The target was a bacterial ABM domain-containing protein, or possibly one domain of it, with the sequence: MILVSIKIDVRSAKQKELEQTLAALAGRVRKETGCISSAFYREVENENALCVLEEWATQTDLDAHLESDNFRVLRGAVKLLNGPAEMSFHSVSQTQGEEAVEAARERRASGR

The starting design was a helical minibinder of 63 residues: MSEEYFEDKLFELAAELDDSDGEKTEKFKKKVRKAKKELKMANLSPDKESFFKEVLDDMEKDN

The site lay on the target's helices, across the stretches from Lys14 to Arg28 and from Arg72 to Leu81. The binder's first helix set Phe11, Ala14 and Leu17 against a largely nonpolar surface that included target Leu25, Val73 and Leu80. Beside it, binder Asp18, Asp19 and Asp21 formed salt bridges among target Arg72, Arg75 and Lys79. The binder's third helix contributed Phe51, Glu54 and Met59, against target Glu17, Lys14 and Leu80 respectively.

Structures and effects were all computed rather than measured, by comparing modelled interfaces. Each step made one swap in the binder and was judged against the parent sequence, the best design up to that point.

The first step, Ala15Ser, was predicted to destabilize the complex. The alanine, in the first helix, had rested against target Arg72, whereas the serine variant could not be placed on the target with confidence. Serine is more polar and less favorable to a helix, and either property may have counted against it.

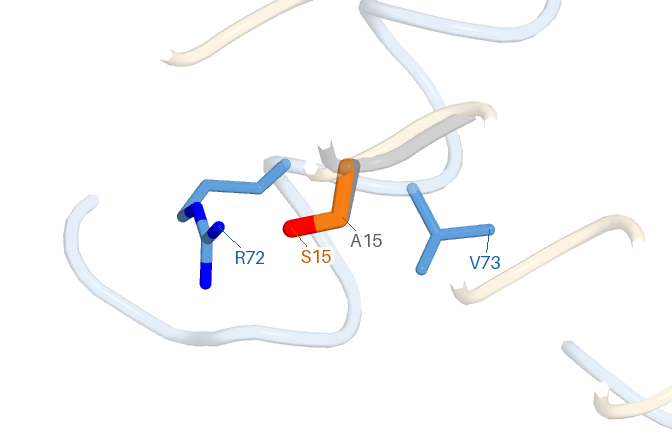
Ala15Ser overlaid on the parent's pose near target Arg72 and Val73, with the old side chain in gray, the new one in orange and target residues in blue. Each close-up shows one of several predicted models, with close polar atoms joined by dashes; the text goes by what most predictions agree on, which may be fewer bonds.

Phe11Tyr was also predicted to destabilize the complex. The phenylalanine ring had sat among target Thr21, Ala24, Leu25, Arg28 and Val73, and with tyrosine no reliable binding arrangement emerged. This mostly nonpolar pocket probably lacked either the room or a hydrogen-bonding partner for the added hydroxyl.

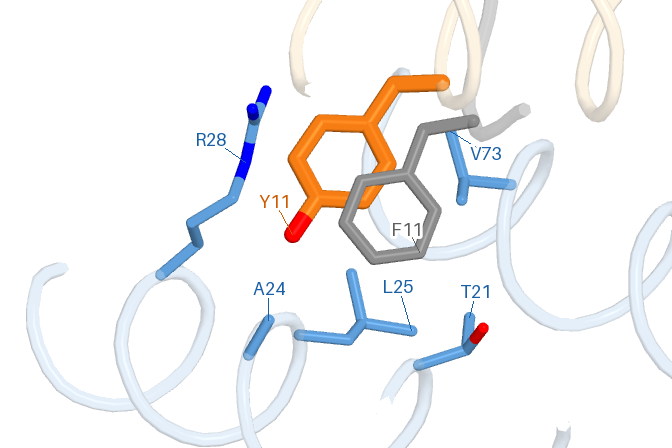
Phe11Tyr among target Thr21, Ala24, Leu25, Arg28 and Val73.

With Asp19Gly, the prediction was a less stable complex. The aspartate had formed a salt bridge to target Arg72 from the end of the first helix, and the variant's position on the target was uncertain. Glycine both removes the side chain and loosens the backbone, so the loss could not be assigned to the salt bridge alone.

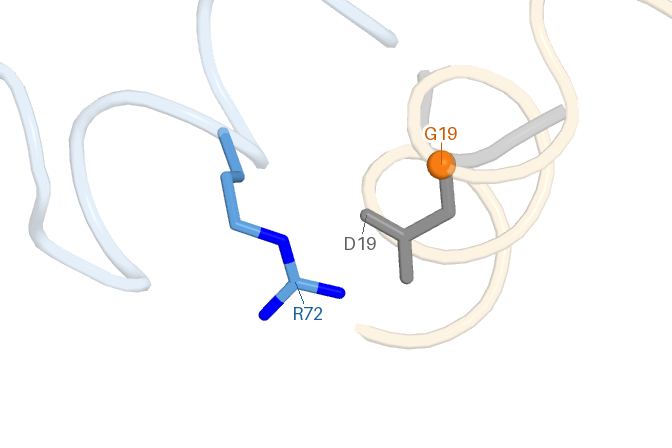
Asp19Gly overlaid on the parent's pose beside target Arg72.

Glu54Ser, in the third helix, was predicted to stabilize the complex. The glutamate had lain against target Lys14, while the serine packed against target Glu17 and formed a hydrogen bond with it. Removing a negative charge near that acidic residue plausibly helped, as may the shorter side chain. The variant became the parent sequence.

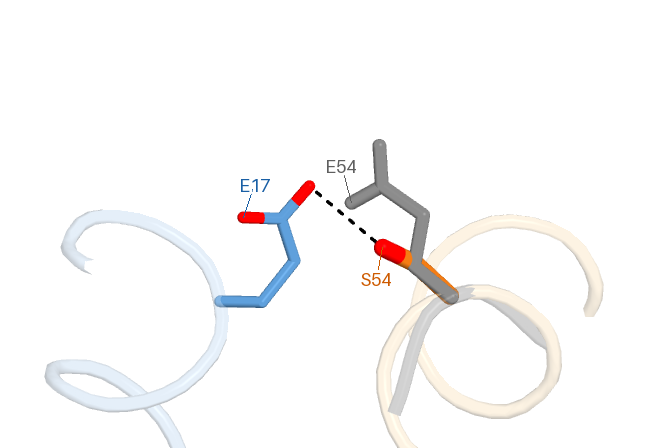
Glu54Ser beside target Glu17, with the earlier binder overlaid on the new pose.

The next swap, Asp21Gly, destabilized the modelled complex. In the parent sequence this loop aspartate only grazed target Lys79, and the glycine did the same, so the contacts did not explain the result. A more flexible loop, or less negative charge near the target's basic residues, might have been responsible.

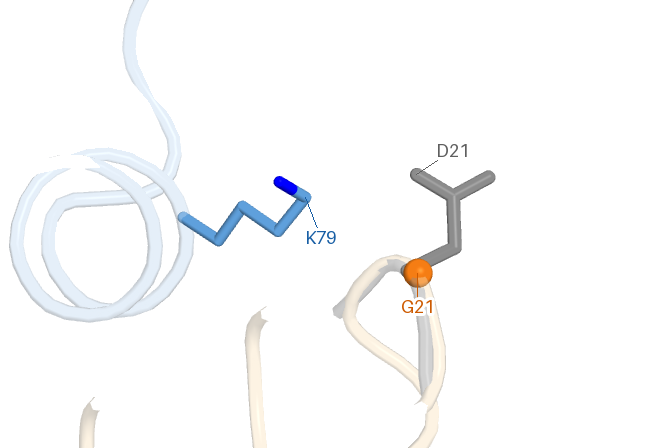
Asp21Gly near target Lys79.

Asp18Glu was predicted to destabilize the complex severely. The aspartate had packed against target Arg72 and Arg75 and made salt bridges to Arg75 and Lys79, but the glutamate variant had no dependable placement. Since the charge was unchanged, the result suggested a requirement of geometry: one more methylene may have carried the carboxylate beyond the spot where it could engage its partners.

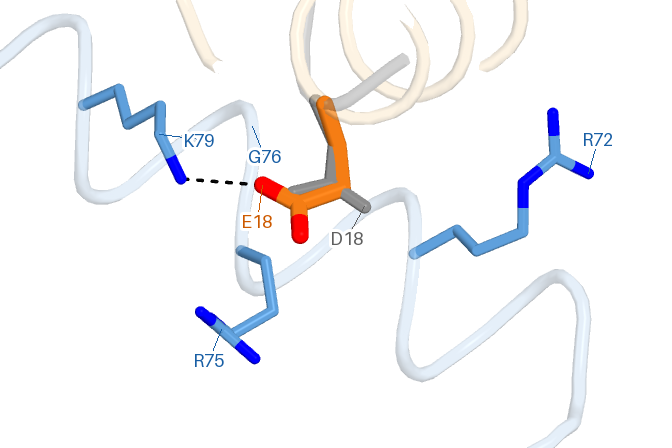
Asp18Glu with target Arg72, Arg75, Gly76 and Lys79.

For Ala14Gly, too, a large loss of stability was predicted. The alanine's methyl group had met target Val73 and Gly76, and without it the binder did not settle convincingly on the site. Glycine presumably gave up nonpolar contact in the middle of the interface while also weakening the first helix.

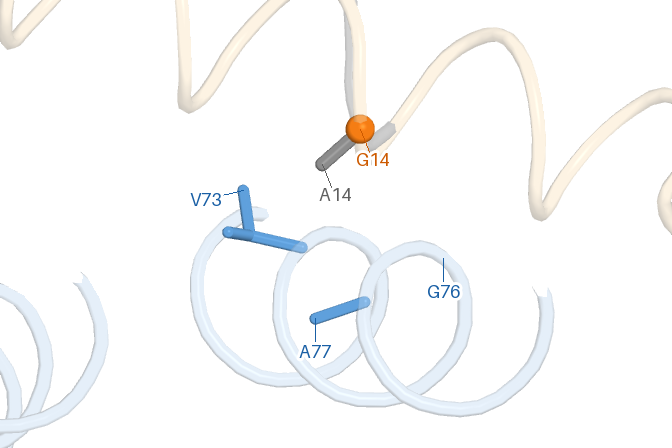
Ala14Gly overlaid on the parent's pose near target Val73, Gly76 and Ala77.

Val55Thr left the predicted stability essentially unchanged. The valine, in the third helix, had packed against target Glu17, which the threonine only brushed. The two side chains have nearly the same size and branched shape, which may explain why the added polarity was tolerated. Valine was retained.

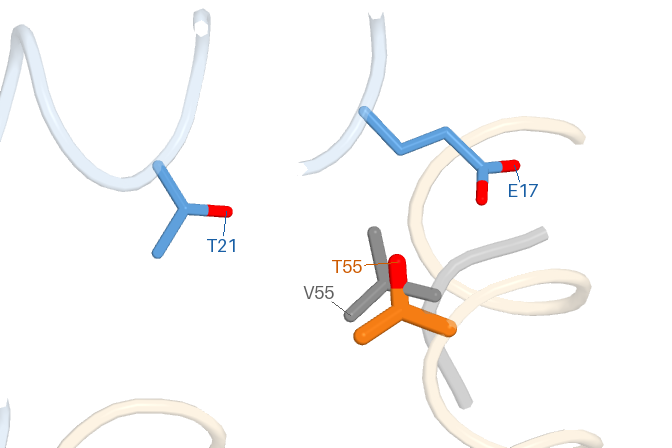
Val55Thr near target Glu17 and Thr21.

Glu7Leu was predicted to destabilize the complex. The glutamate, early in the first helix, had scarcely reached target Ala24, whereas the leucine packed against it, so the closer contact did not account for the outcome. This position at the rim of the interface may have been better suited to a polar side chain.

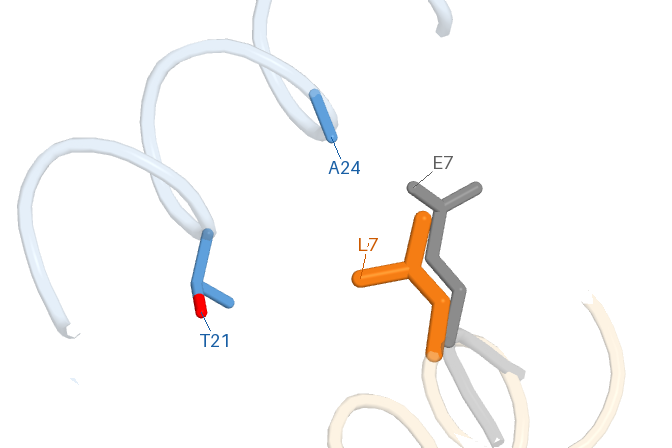
Glu7Leu near target Thr21 and Ala24.

Phe51Tyr was predicted to stabilize the complex greatly. The phenylalanine, in the third helix, had lain against target Glu17 and Gln20. The tyrosine packed on Gln20 and Thr21 and formed hydrogen bonds to both the side chain and the backbone of Thr21, while binder Asp58 traded its packing on target Lys14 for packing on Leu80. The hydroxyl, unwelcome at binder position 11, here found polar partners that probably anchored the ring. This swap joined Glu54Ser in the parent sequence.

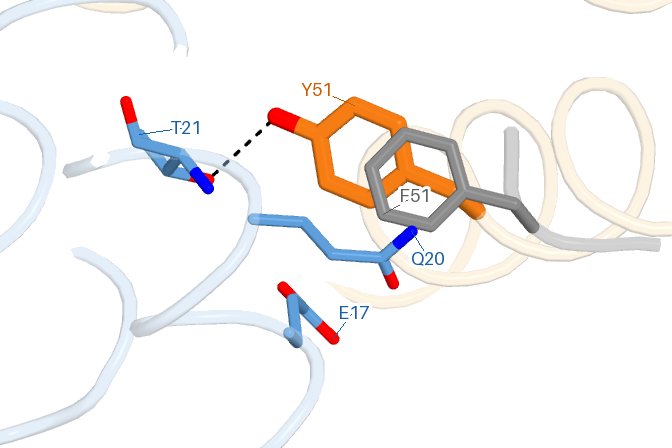
Phe51Tyr with target Glu17, Gln20 and Thr21.

Leu17Arg caused a steep fall in predicted stability. The binder's leucine had made a hydrophobic contact with target Leu80, and the arginine variant could not be positioned reliably. A long, charged side chain was likely a poor match for that leucine, and it may also have been repelled by nearby target Lys79.

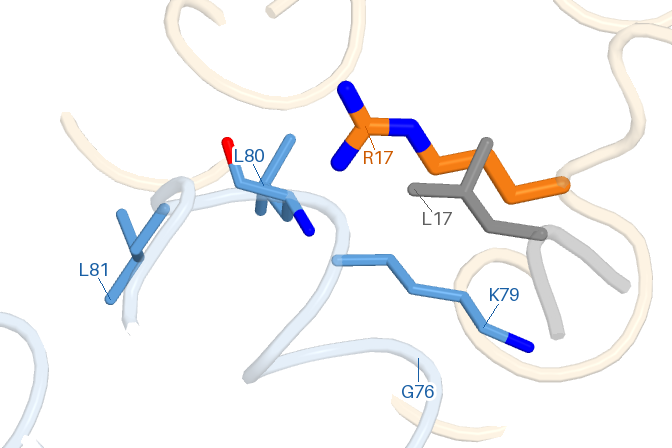
Leu17Arg overlaid on the parent's pose near target Gly76, Lys79, Leu80 and Leu81.

Val55Arg was likewise predicted to destabilize the complex strongly. The arginine kept the valine's packing on target Glu17 and added a hydrogen bond to target Thr21. However, binder Tyr51 lost its bond to the Thr21 side chain and bonded to target Gln20 instead, and binder Asp58 left target Leu80. Given that threonine had been tolerated here, the bulk or charge of arginine probably disturbed its neighbors at a cost the new bond could not repay.

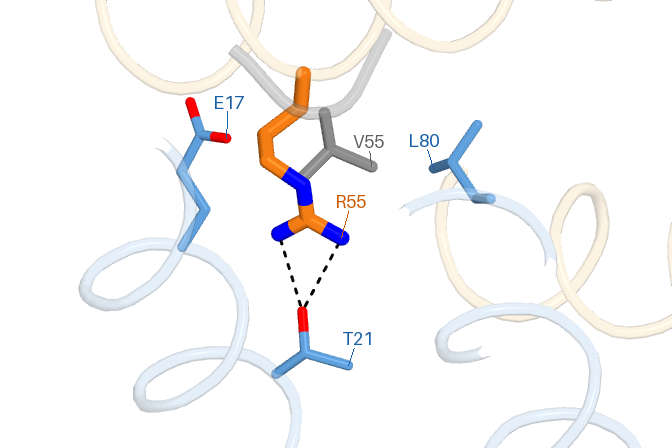
Val55Arg with target Glu17, Thr21 and Leu80.

Ala15Leu lowered the predicted stability of the complex. Where alanine had touched only target Arg72, leucine also reached Asp69 and Val73, and the surrounding contacts shifted. Binder Phe11 left target Ala24 for Asp69 and Asn70, binder Leu17 lost target Leu80, and binder Asp18 exchanged packing on Arg72 for a salt bridge. The larger side chain appeared to displace the first helix. Together with the serine result, this suggested that the position needed to be both small and nonpolar.

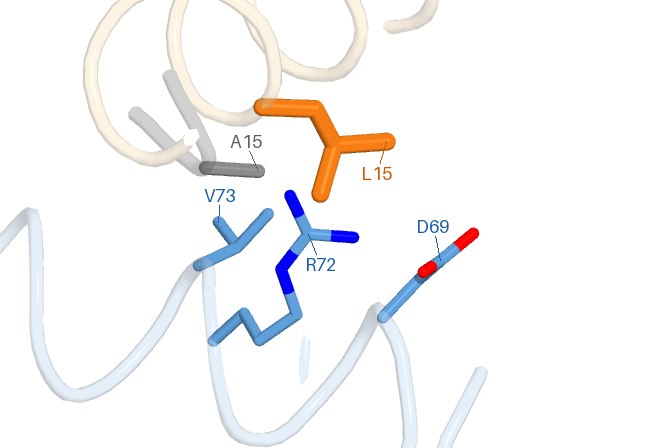
Ala15Leu with target Asp69, Arg72 and Val73.

One residue earlier, Ala14Leu was predicted to stabilize the complex. In the parent sequence the alanine packed only on target Val73, while the leucine kept that contact and extended to Ala77 and Leu80. It seemed to fill a hydrophobic space that alanine had left partly empty, consistent with the penalty for glycine. The swap was carried into the parent sequence.

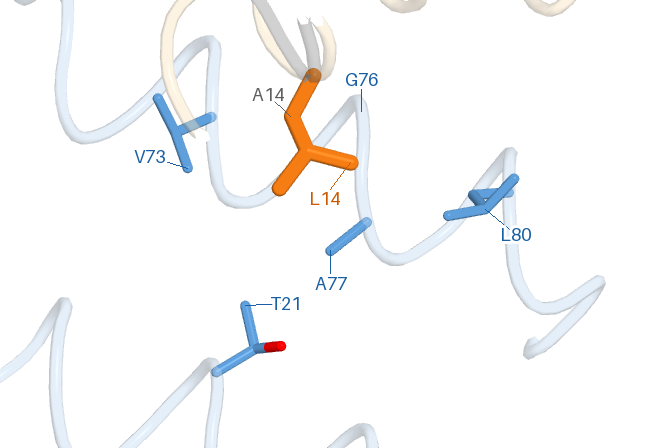
Ala14Leu with target Thr21, Val73, Gly76, Ala77 and Leu80.

The following step, Leu14Gln, was predicted to destabilize the complex markedly. In place of the leucine's packing on target Val73, Ala77 and Leu80, there was no trustworthy model of the bound state. Glutamine is comparable in size but ends in a polar amide, so the pocket appeared to reward nonpolar bulk specifically.

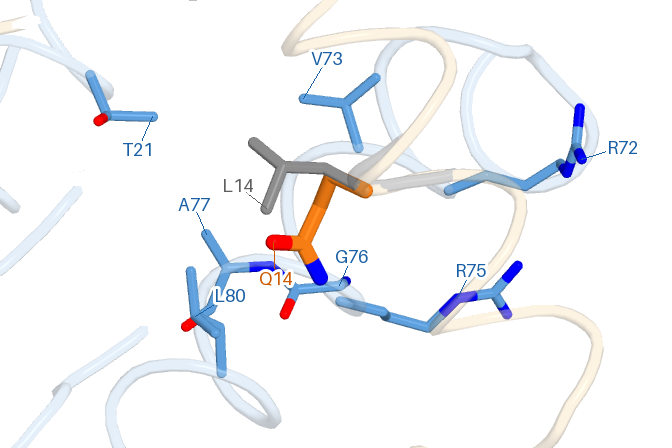
Leu14Gln overlaid on the parent's pose near target residues including Val73, Ala77 and Leu80.

Asp19Glu made no appreciable difference to the predicted stability. The aspartate's salt bridge to target Arg72 dwindled to a glancing contact, and binder Ala15 also lost its packing on that arginine. The bridge itself therefore seemed dispensable, and the earlier penalty for glycine more likely reflected backbone flexibility or the loss of negative charge in general. Aspartate stayed in place.

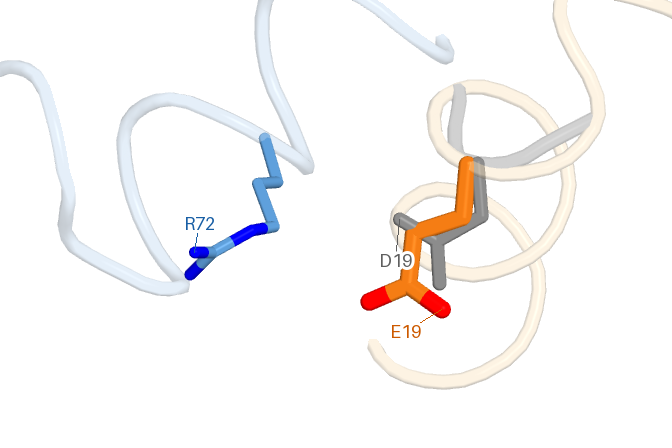
Asp19Glu beside target Arg72.

Lys34Glu was predicted to be neutral. Neither side chain at this position in the binder's second helix made lasting contact with the target, which probably explained why even a reversal of charge mattered so little. The swap was not kept.

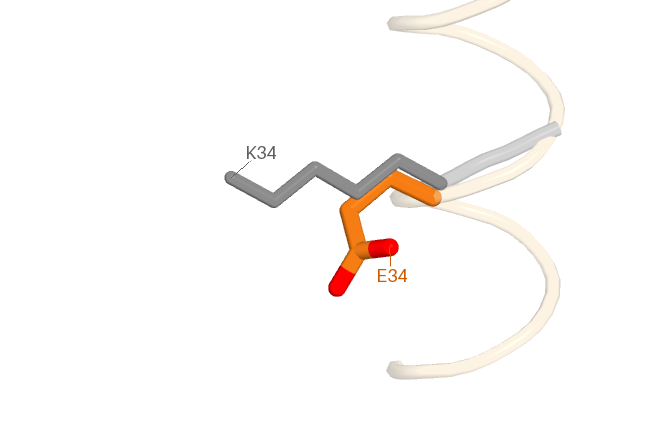
Lys34Glu, with no target residue close enough to be drawn.

With Ser54Thr, the modelled complex was about as stable as before. The serine's hydrogen bond to target Glu17 gave way to simple packing. Binder Lys48 and Tyr51 gained hydrogen bonds to target Gln20, and Phe11 gained contact with target Thr21. Meanwhile, binder Asp18 lost a backbone hydrogen bond to target Lys79, Val55 left target Glu17, and Asp58 lost its salt bridge to target Lys14. These changes may have offset one another, but the result also suggested that a small, uncharged residue mattered more than the serine's particular bond. Serine was retained.

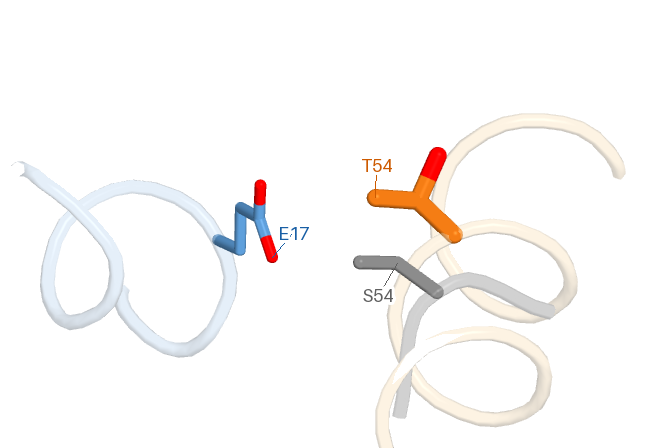
Ser54Thr beside target Glu17.

Glu7Gln was predicted neither to stabilize nor to destabilize the complex appreciably. In this parent sequence the glutamate packed against target Arg28 and formed a salt bridge with it, whereas the glutamine lay against target Ala24. Read alongside the earlier leucine result, this pointed to a preference for polarity, with the charge itself optional. Glutamate was kept.

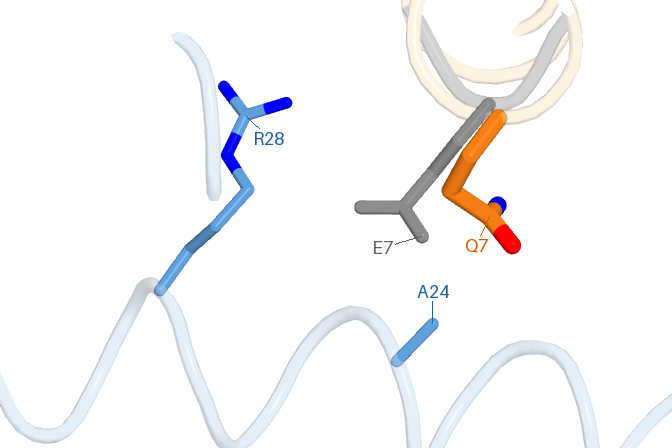
Glu7Gln near target Ala24 and Arg28.

The best design overall was Ala14Leu + Phe51Tyr + Glu54Ser. Its interface was modelled with confidence, and it was predicted to form a far more stable complex than the starting design.

Its sequence was: MSEEYFEDKLFELLAELDDSDGEKTEKFKKKVRKAKKELKMANLSPDKESYFKSVLDDMEKDN

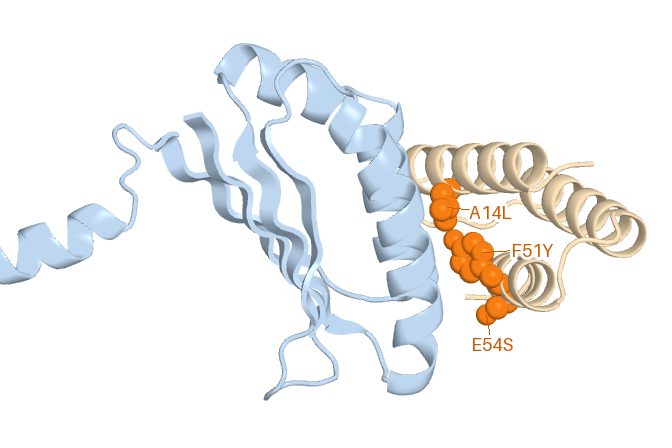
The final complex, with the target in pale blue, the binder in pale orange and the side chains that differ from the start as orange spheres.

Taken together, the predictions favored a nonpolar core on the binder's first helix: phenylalanine at position 11 against target Ala24, Leu25, Arg28 and Val73, leucine at 14 against target Val73, Ala77 and Leu80, and leucine at 17 against target Leu80. Alanine suited binder position 15, where both a polar and a larger residue fared worse. Next to this core, the target's Arg75 and Lys79 were best met by the short carboxylate of binder Asp18. Binder position 19 accepted either acidic residue, position 21 preferred aspartate to glycine, and position 7 accepted a polar side chain with or without charge.

On the third helix, the predictions favored tyrosine at binder position 51, hydrogen bonded to target Thr21, and compact, uncharged residues facing target Glu17: serine or threonine at 54, and valine or threonine at 55. They argued against added polarity in the core, glycine at binder positions 14, 19 and 21, a longer acid at 18, and large side chains at 15 or 55, where new contacts came at the expense of those made by neighboring residues.